Designing an antibody Fv against a Bacillota tetratricopeptide repeat protein

The target is a tetratricopeptide repeat protein from Bacillota: MTKEQFKEALVEKIGGTSFGDEIIEELTVDFDPQKYAQNAKDKLDDRTGAILGWAHKYYENGEYAKAAAEYEKACVVMKALEAIK

The starting antibody Fv, with each chain numbered sequentially, is: VH: EVQLQESGPSLVKPSQTLSLTCSVTGVSIRGDIVNWIRKFPGNKFEYMGYITSSGSTSYNPSLKSRISFTRDTSKNQFYLKLNSVTTEDTATYYCAIRGGLIWGAGTTVTVSS VL: DVVMTQSPVSLPVSLGDQASISCRSSQSLLNIFGNNQLHWFLQKPGQSPKLLIYKASNRASGVPDRFSGSGSGTDFTFKISRVEAEDLGVYFCFQNFMPPITFGGGTKLEIK

The predicted pose of the binder on its target:
């Protein structure tokens, strides 16, 4: 898979939002045809921890709109995983 | 090979602003979240916060009013500023990526008169 | 915040002994991908942290097989099967399951 093919697959799944475009950049900037899938999974694993951790903290504090915004980011991460196959 | 190296002053006077640089080689800073962590005397670590691949920041609430992170993608560098330092800010400061799996060498900063 | 409780604080050994270090977290570190986000590193004075074990049980590149990690959820163990002189220093566990990243209090491995 080429860098351009991988980027196109990501754009199809998560492109067109600020966070989605951030993830596309993060996953494609150091593309390695042999390691890109594992590198992307590792980066998304780290992102998921931060996203769900903040969602949990916001929910416990009664900041429900902020918690919902973090869950939306988690959905973007899950869609990005579909492009990594 | 991915390498991170912190740099800045080794001595800062109380009430001054501490400024540190994290220089990154081997990967683009646009591809990673960077964490700032400090180690106090006595083997106690404190997580200071992170800056994302797009430049968005999140800070430890205990430092939020005093700390800021910035970056320069053309130089592949991250920056930490900590205002109004006291002797309690004496520590070794680290940058780290990949959730703390890759660490810089660390730079020791002493805050004293 | 996730509290990390590491024991013992000091671990005196003879060279060739087995060493065992415990780390417990205040909540599960098992994420939705099935990874335990608990890691172990060694730090010697004046040096950067040297990663030894990541995601509970995986040895980092170049780490000898006498080092191992086990556990899941909230209860984790790090072991050295036969301690060598180069292994002396302070061992830490830490979690990156959720921010803030938090650390165990450290275990000083030293010759008795």
């Amino acid at each position: 898979m080429t860098k351009e093919q991988f980027k196109e697959a990501l754009v199809e799944k998560i492109g067109g939002t600020s966070f989605g475009d951030e993830i596309i950049e993060e996953l494609t900037v150091d593309f390695d045809p042999q390691k890109y899938a594992q590198n992307a999974k590792d980066k998304l694993d780290d992102r998921t921890g931060a996203i769900l951790g903040w969602a949990h903290k916001y929910y416990e504090n009664g900041e429900y709109a902020k918690a919902a915004a973090e869950y939306e980011k988690a959905c973007v991460v899950m869609k990005a995983l579909e492009a990594i196959k | 090979e991915v390498q991170l190296q912190e740099s800045g002053p080794s001595l800062v006077k109380p009430s001054q602003t501490l400024s540190l640089t994290c220089s990154v080689t081997g990967v683009s800073i646009r591809g990673d979240i960077v964490n700032w962590i400090r180690k106090f005397p006595g083997n106690k670590f404190e997580y200071m916060g992170y800056i994302t691949s797009s430049g968005s920041t999140s800070y430890n609430p205990s430092l939020k009013s005093r700390i800021s992170f910035t970056r320069d993608t053309s130089k592949n560098q991250f920056y930490l500023k900590l205002n109004s330092v006291t002797t309690e800010d004496t520590a070794t400061y680290y940058c780290a990526i990949r959730g703390g799996l890759i660490w810089g060498a660390g730079t020791t900063v002493t805050v004293s008169s | 915040d996730v509290v990390m409780t590491q024991s013992p604080v000091s671990l005196p050994v003879s060279l060739g002994d087995q060493a065992s270090i415990s780390c417990r977290s205040s909540q599960s570190l098992l994420n939705i991908f099935g990874n335990n986000q608990l890691h172990w590193f060694l730090q010697k004075p004046g040096q950067s942290p040297k990663l030894l074990i990541y995601k509970a049980s995986n040895r980092a590149s170049g780490v000898p097989d006498r080092f191992s990690g086990s556990g899941s959820g909230t209860d984790f163990t790090f072991k050295i099967s036969r301690v060598e002189a180069e292994d002396l220093g302070v061992y830490f566990c830490f979690q990156n399951f959720m921010p803030p990243i938090t650390f165990g209090g450290g275990t000083k491995l030293e010759i008795k």

All structures and binding outcomes here are computed predictions, not experimental measurements.

The first variant makes light-chain Gln37→Arg and Met98→Gln. Gln37 hydrogen-bonds to target Asp45, and Met98 rests against target Gly53. The pair is predicted to be strongly beneficial and becomes the template. Arg37 forms salt bridges with target Asp45 and Asp46, while Gln98 keeps the glycine contact. A positive charge beside two carboxylates is a plausible explanation, though the replacements are not tested separately.

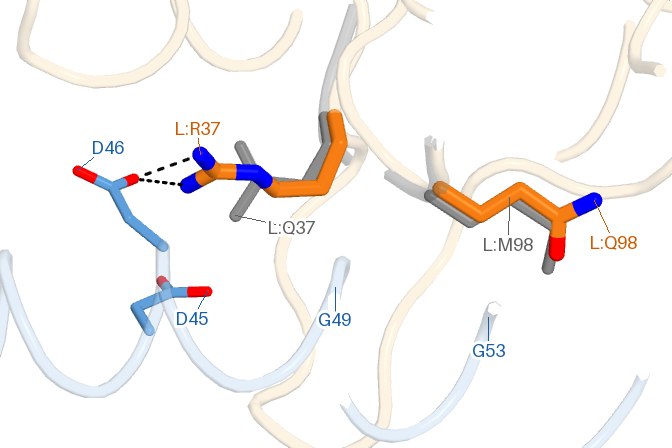
Light-chain Gln37→Arg and Met98→Gln, with old side chains gray, new ones orange, and target Asp45, Asp46, Gly49 and Gly53 blue. Each close-up shows one of several predicted models, with close polar atoms joined by dashes; the description keeps to bonds found in a majority of the models.

Next come heavy-chain Gly31→Tyr and light-chain Lys55→Arg. The glycine backbone hydrogen-bonds to target Lys43, and the lysine pairs with target Asp45. The prediction is strongly deleterious. Tyr31 meets target Glu25 and Arg55 pairs with target Asp42, but the antibody shifts, and heavy-chain Ser28 and Arg30 lose contacts. The original arrangement may have no room for the ring.

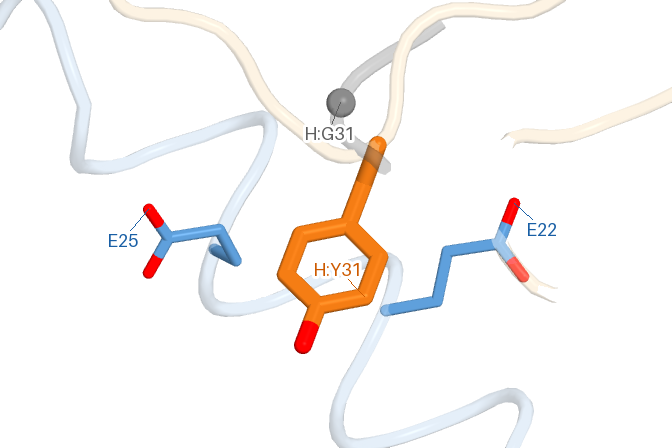
Heavy-chain Gly31→Tyr near target Glu22 and Glu25, with the old binder overlaid on the new pose.

Heavy-chain Ser53→Asn alters a residue that hydrogen-bonds to target Glu26 and Arg47, while light-chain Gln98→Leu alters the contact with target Gly53. This variant is predicted to be deleterious. Leu98 still touches Gly53, and Asn53 keeps Arg47 but trades Glu26 for the backbone of target Glu22. Serine's short hydroxyl may fit this spot better.

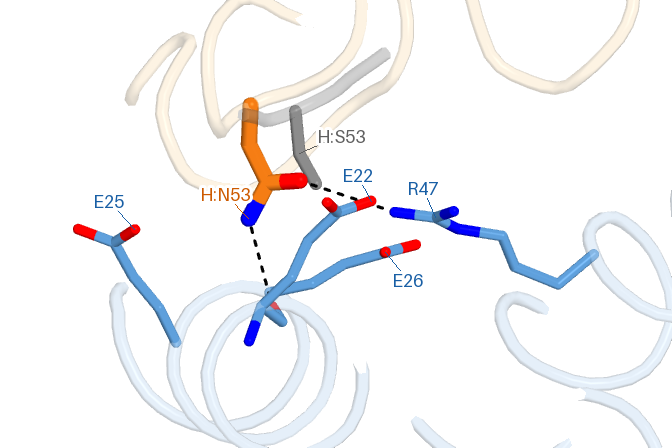
Heavy-chain Ser53→Asn with target Glu22, Glu25, Glu26 and Arg47.

In the heavy chain, Val27→Leu changes a residue grazing target Asp30, and Tyr50→Pro one that hydrogen-bonds to target Trp54. Together they are predicted to be deleterious. Leu27 remains peripheral, and Pro50 has no lasting contact. The missing hydrogen bond is a likely cost, and proline may also strain the backbone.

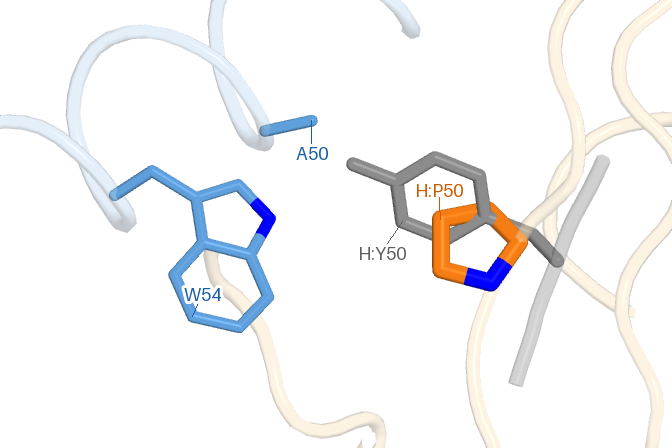
Heavy-chain Tyr50→Pro with target Ala50 and Trp54.

Another variant combines heavy-chain Ser53→Ala, at the contact with target Glu26 and Arg47, with heavy-chain Arg98→Lys, near the like-charged target Lys43. The predicted effect is deleterious. Ala53 loses its hold on the target, and Lys98 only brushes target Asp46. Losing the hydroxyl probably outweighs any relief from repulsion.

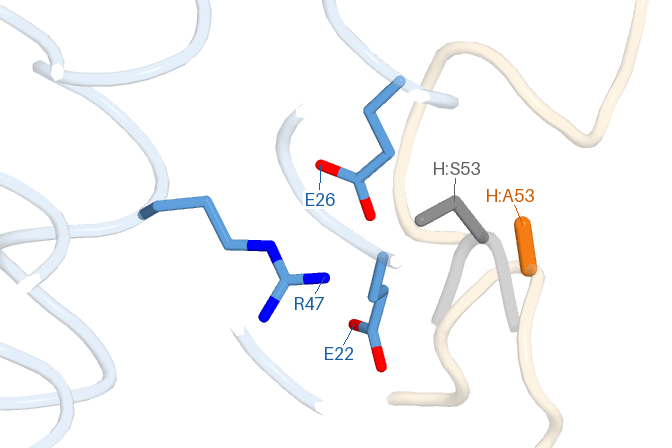
Heavy-chain Ser53→Ala with target Glu22, Glu26 and Arg47.

Heavy-chain Ser28→Ile comes with light-chain Asn35→Leu. Ser28 touches target Val29 and bonds through its backbone to target Asp30, while Asn35 hydrogen-bonds to target Asp45. These replacements are predicted to be strongly deleterious. The complex cannot be modelled reliably, so contacts offer no explanation, although leucine cannot supply asparagine's side-chain hydrogen bond.

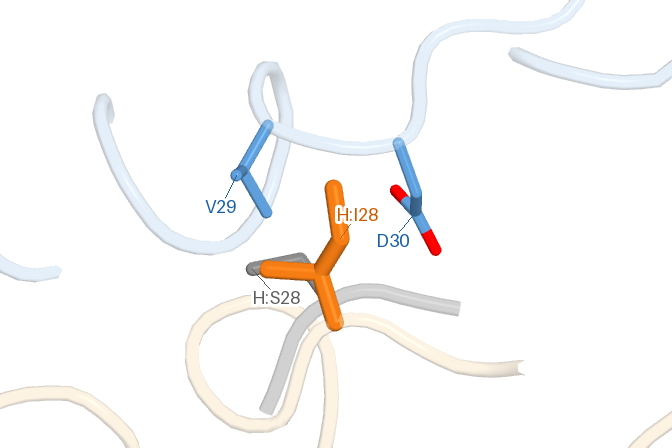
Heavy-chain Ser28→Ile with target Val29 and Asp30.

Heavy-chain Ser54→Gly removes a side chain that hydrogen-bonds to target Glu22, and light-chain Gln98→Met restores the original residue against target Gly53. Predicted to be beneficial, this variant becomes the template. Met98 keeps that contact, and Gly54 bonds to Glu22 through its backbone. Heavy-chain Thr52 now also bonds to Glu22 and leans on target Arg47. Glycine may let the loop settle closer, though methionine could contribute too.

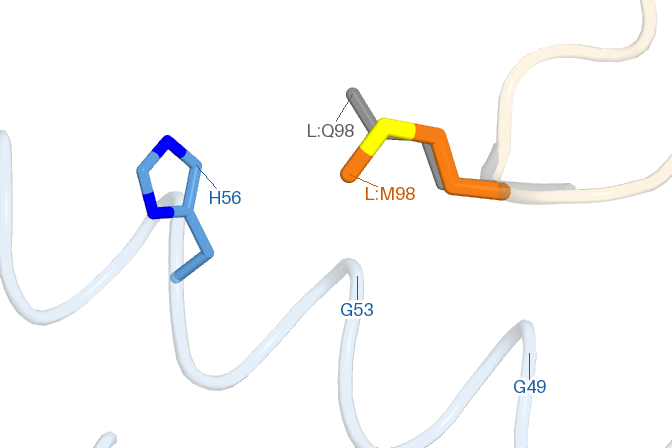
Light-chain Gln98→Met with target Gly49, Gly53 and His56.

The next replacements are heavy-chain Arg30→Leu and Ser53→Tyr. Arg30 pairs with target Glu25 and touches Val29, while Ser53 links target Glu26 and Arg47. The result is predicted to be strongly deleterious. Neither new residue holds a contact, and heavy-chain Ser28 and Gly31 lose their backbone hydrogen bonds. Lost charge and added bulk probably disturb both loops.

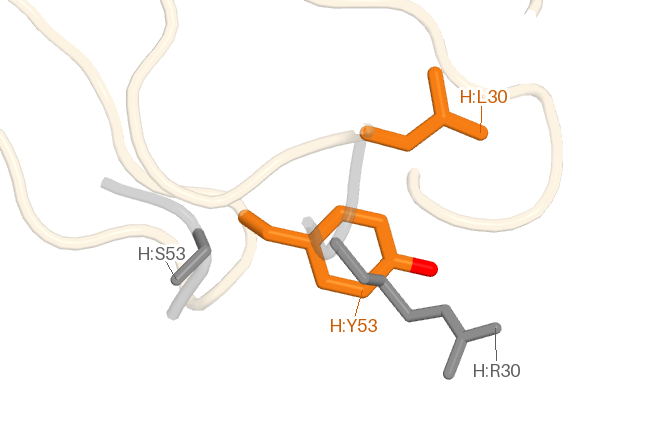
Heavy-chain Arg30→Leu and Ser53→Tyr, with the old binder overlaid on the new pose.

Heavy-chain Gly54→Ile changes the backbone partner of target Glu22, and light-chain Phe33→Ser replaces a ring lying against target Asp45, Thr48, Met78 and Leu81. This pair is predicted to be strongly deleterious. Ser33 hydrogen-bonds to Asp45 but gives up the hydrophobic packing. Ile54 touches Glu22, while neighboring heavy-chain Thr52 loses its contacts. Either loss could be responsible.

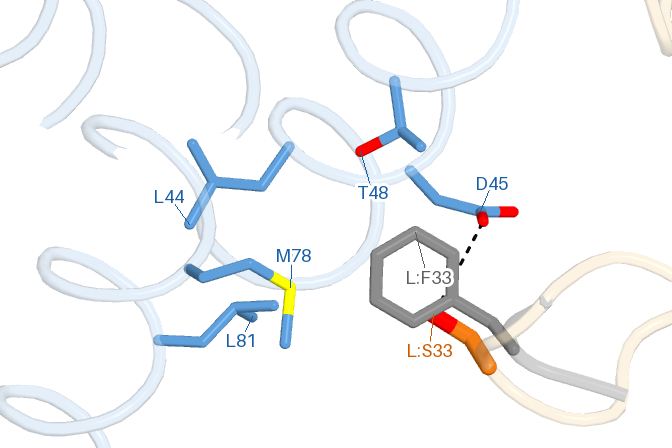
Light-chain Phe33→Ser with target Leu44, Asp45, Thr48, Met78 and Leu81.

Heavy-chain Gly54→Thr revisits the contact with target Glu22, alongside light-chain Phe97→Val, where the ring just reaches target Gly49. The prediction is strongly deleterious. Val97 stays marginal and Thr54 bonds to Glu22, but heavy-chain Tyr50, Thr52 and Ser53 each lose a hydrogen bond. Like isoleucine, threonine branches near the backbone and may distort this loop.

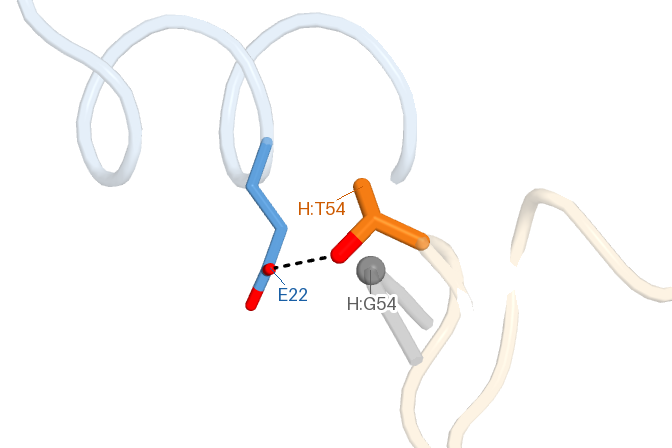
Heavy-chain Gly54→Thr with target Glu22.

Heavy-chain Ser53→Glu is paired with light-chain Lys55→Pro. The serine bonds to target Glu26 and Arg47, and the lysine bridges target Asp42 and Asp45. The variant is predicted to be strongly deleterious. No dependable binding arrangement emerges to explain this, but adding negative charge and removing positive charge both seem ill suited to these acidic patches.

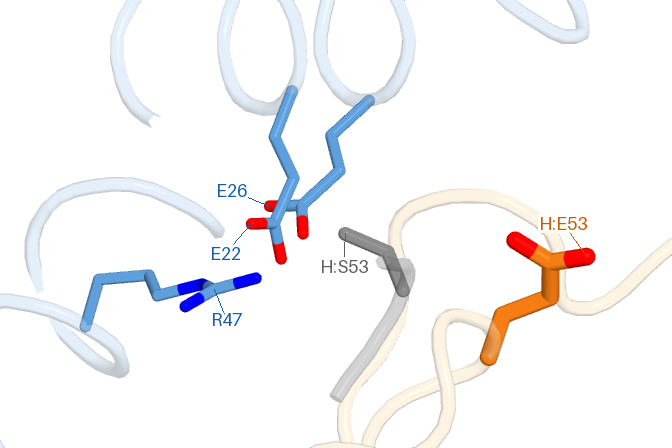
Heavy-chain Ser53→Glu with target Glu22, Glu26 and Arg47.

Heavy-chain Val27→Pro and Asp32→Gly replace residues that touch target Asp30 and skim target Lys43, respectively. Their predicted effect is strongly deleterious. Both new residues make only faint contact. Heavy-chain Arg98 gains a salt bridge to target Asp46, but heavy-chain Gly31 switches from target Lys43 to Arg47, and heavy-chain Tyr50 loses its hydrogen bond. Proline and glycine may reshape the loop.

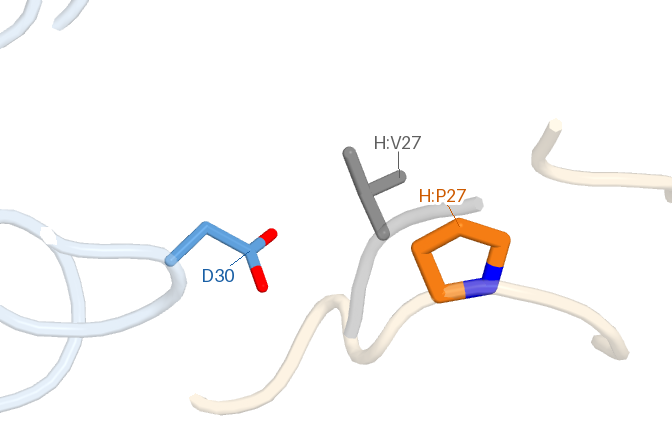
Heavy-chain Val27→Pro with target Asp30.

Heavy-chain Asp32→Thr changes the same glancing contact with target Lys43, while heavy-chain Ile33→Lys replaces a residue resting on target Arg47. The combination is predicted to be beneficial and becomes the template. Thr32 has no stable partner, whereas Lys33 forms a salt bridge with target Asp46. Better charge matching is the likely reason, and both replacements could help, since one removes an acid and the other adds a base.

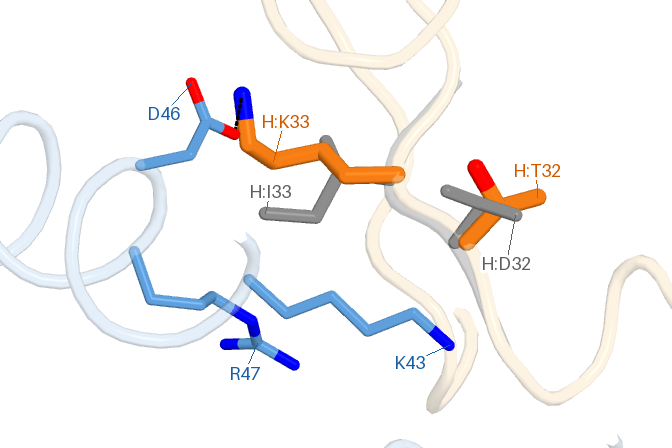
Heavy-chain Asp32→Thr and Ile33→Lys with target Lys43, Asp46 and Arg47.

Next are heavy-chain Thr52→Val and Ser58→Ala. Thr52 bonds to target Glu22 and touches Arg47, while Ser58 grazes target Trp54. The pair is predicted to be neutral, so the template stays. Val52 keeps only the Arg47 contact, and Ala58 settles against Trp54. Either the hydrogen bond is dispensable or the new packing offsets its loss.

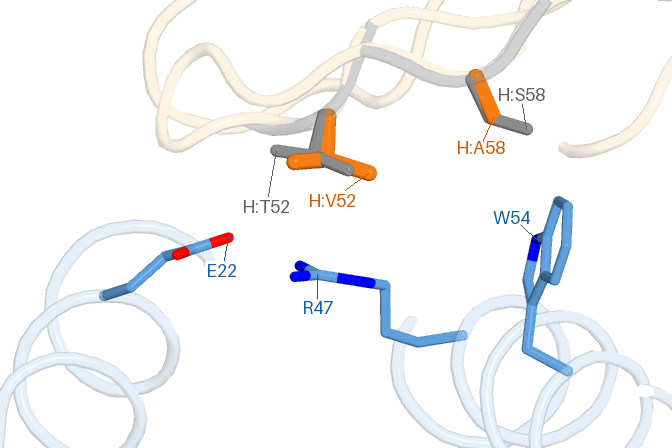
Heavy-chain Thr52→Val and Ser58→Ala with target Glu22, Arg47 and Trp54.

Heavy-chain Thr32→Asp, at a position with no steady partner, accompanies light-chain Phe33→Leu, where the ring covers target Asp45, Thr48 and Leu81. The prediction is neutral, and neither is kept. Asp32 sits near the like-charged target Asp30, while Leu33 contacts target Asp45, Met78 and Leu81. Leucine seems to preserve the hydrophobic packing that serine cannot.

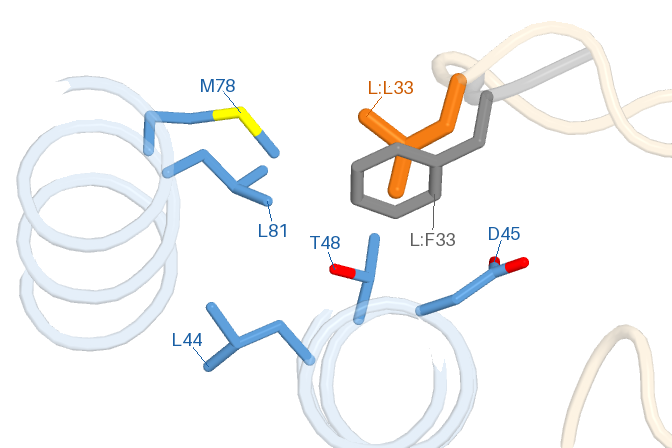
Light-chain Phe33→Leu with target Leu44, Asp45, Thr48, Met78 and Leu81.

Light-chain Asn35→Ser and Arg37→Gln change two partners of target Asp45, with the arginine also bridging to Asp46. This variant is predicted to be deleterious. Ser35 loses contact, Gln37 only skims target Gly49, and light-chain Asn31 and Phe33 also let go of Asp45. New contacts with target Leu52 and His56 apparently do not make up for that network.

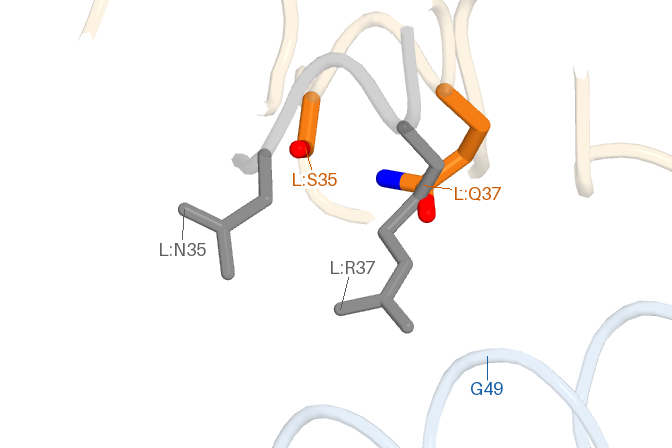
Light-chain Asn35→Ser and Arg37→Gln near target Gly49, with the old binder overlaid on the new pose.

The best design carries heavy-chain Asp32→Thr, Ile33→Lys and Ser54→Gly plus light-chain Gln37→Arg, a set predicted to be strongly beneficial relative to the start: VH: EVQLQESGPSLVKPSQTLSLTCSVTGVSIRGTKVNWIRKFPGNKFEYMGYITSGGSTSYNPSLKSRISFTRDTSKNQFYLKLNSVTTEDTATYYCAIRGGLIWGAGTTVTVSS VL: DVVMTQSPVSLPVSLGDQASISCRSSQSLLNIFGNNRLHWFLQKPGQSPKLLIYKASNRASGVPDRFSGSGSGTDFTFKISRVEAEDLGVYFCFQNFMPPITFGGGTKLEIK

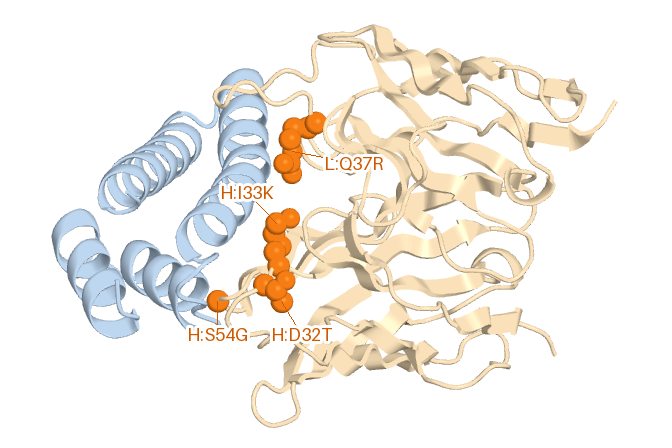
The final complex, with the target pale blue, the binder pale orange and side chains that differ from the start as orange spheres.

The predictions favor positive charge facing the target's acids: light-chain Arg37 and heavy-chain Lys33 at Asp45 and Asp46, light-chain Lys55 at Asp42, and heavy-chain Arg30 at Glu25. Light-chain Asn31 and Asn35 add hydrogen bonds to target Asp45, while light-chain position 33 suits a hydrophobic residue, phenylalanine or leucine, against target Leu81.

In the heavy chain, they favor small residues at Ser28, Gly31, Ser53 and Gly54, with Tyr50 reaching target Trp54. Because replacements come in pairs, these individual preferences remain inferences. The changes to avoid appear to be bulk at those small positions, proline in the contacting loops, and loss of the charged or polar partners of target Asp45.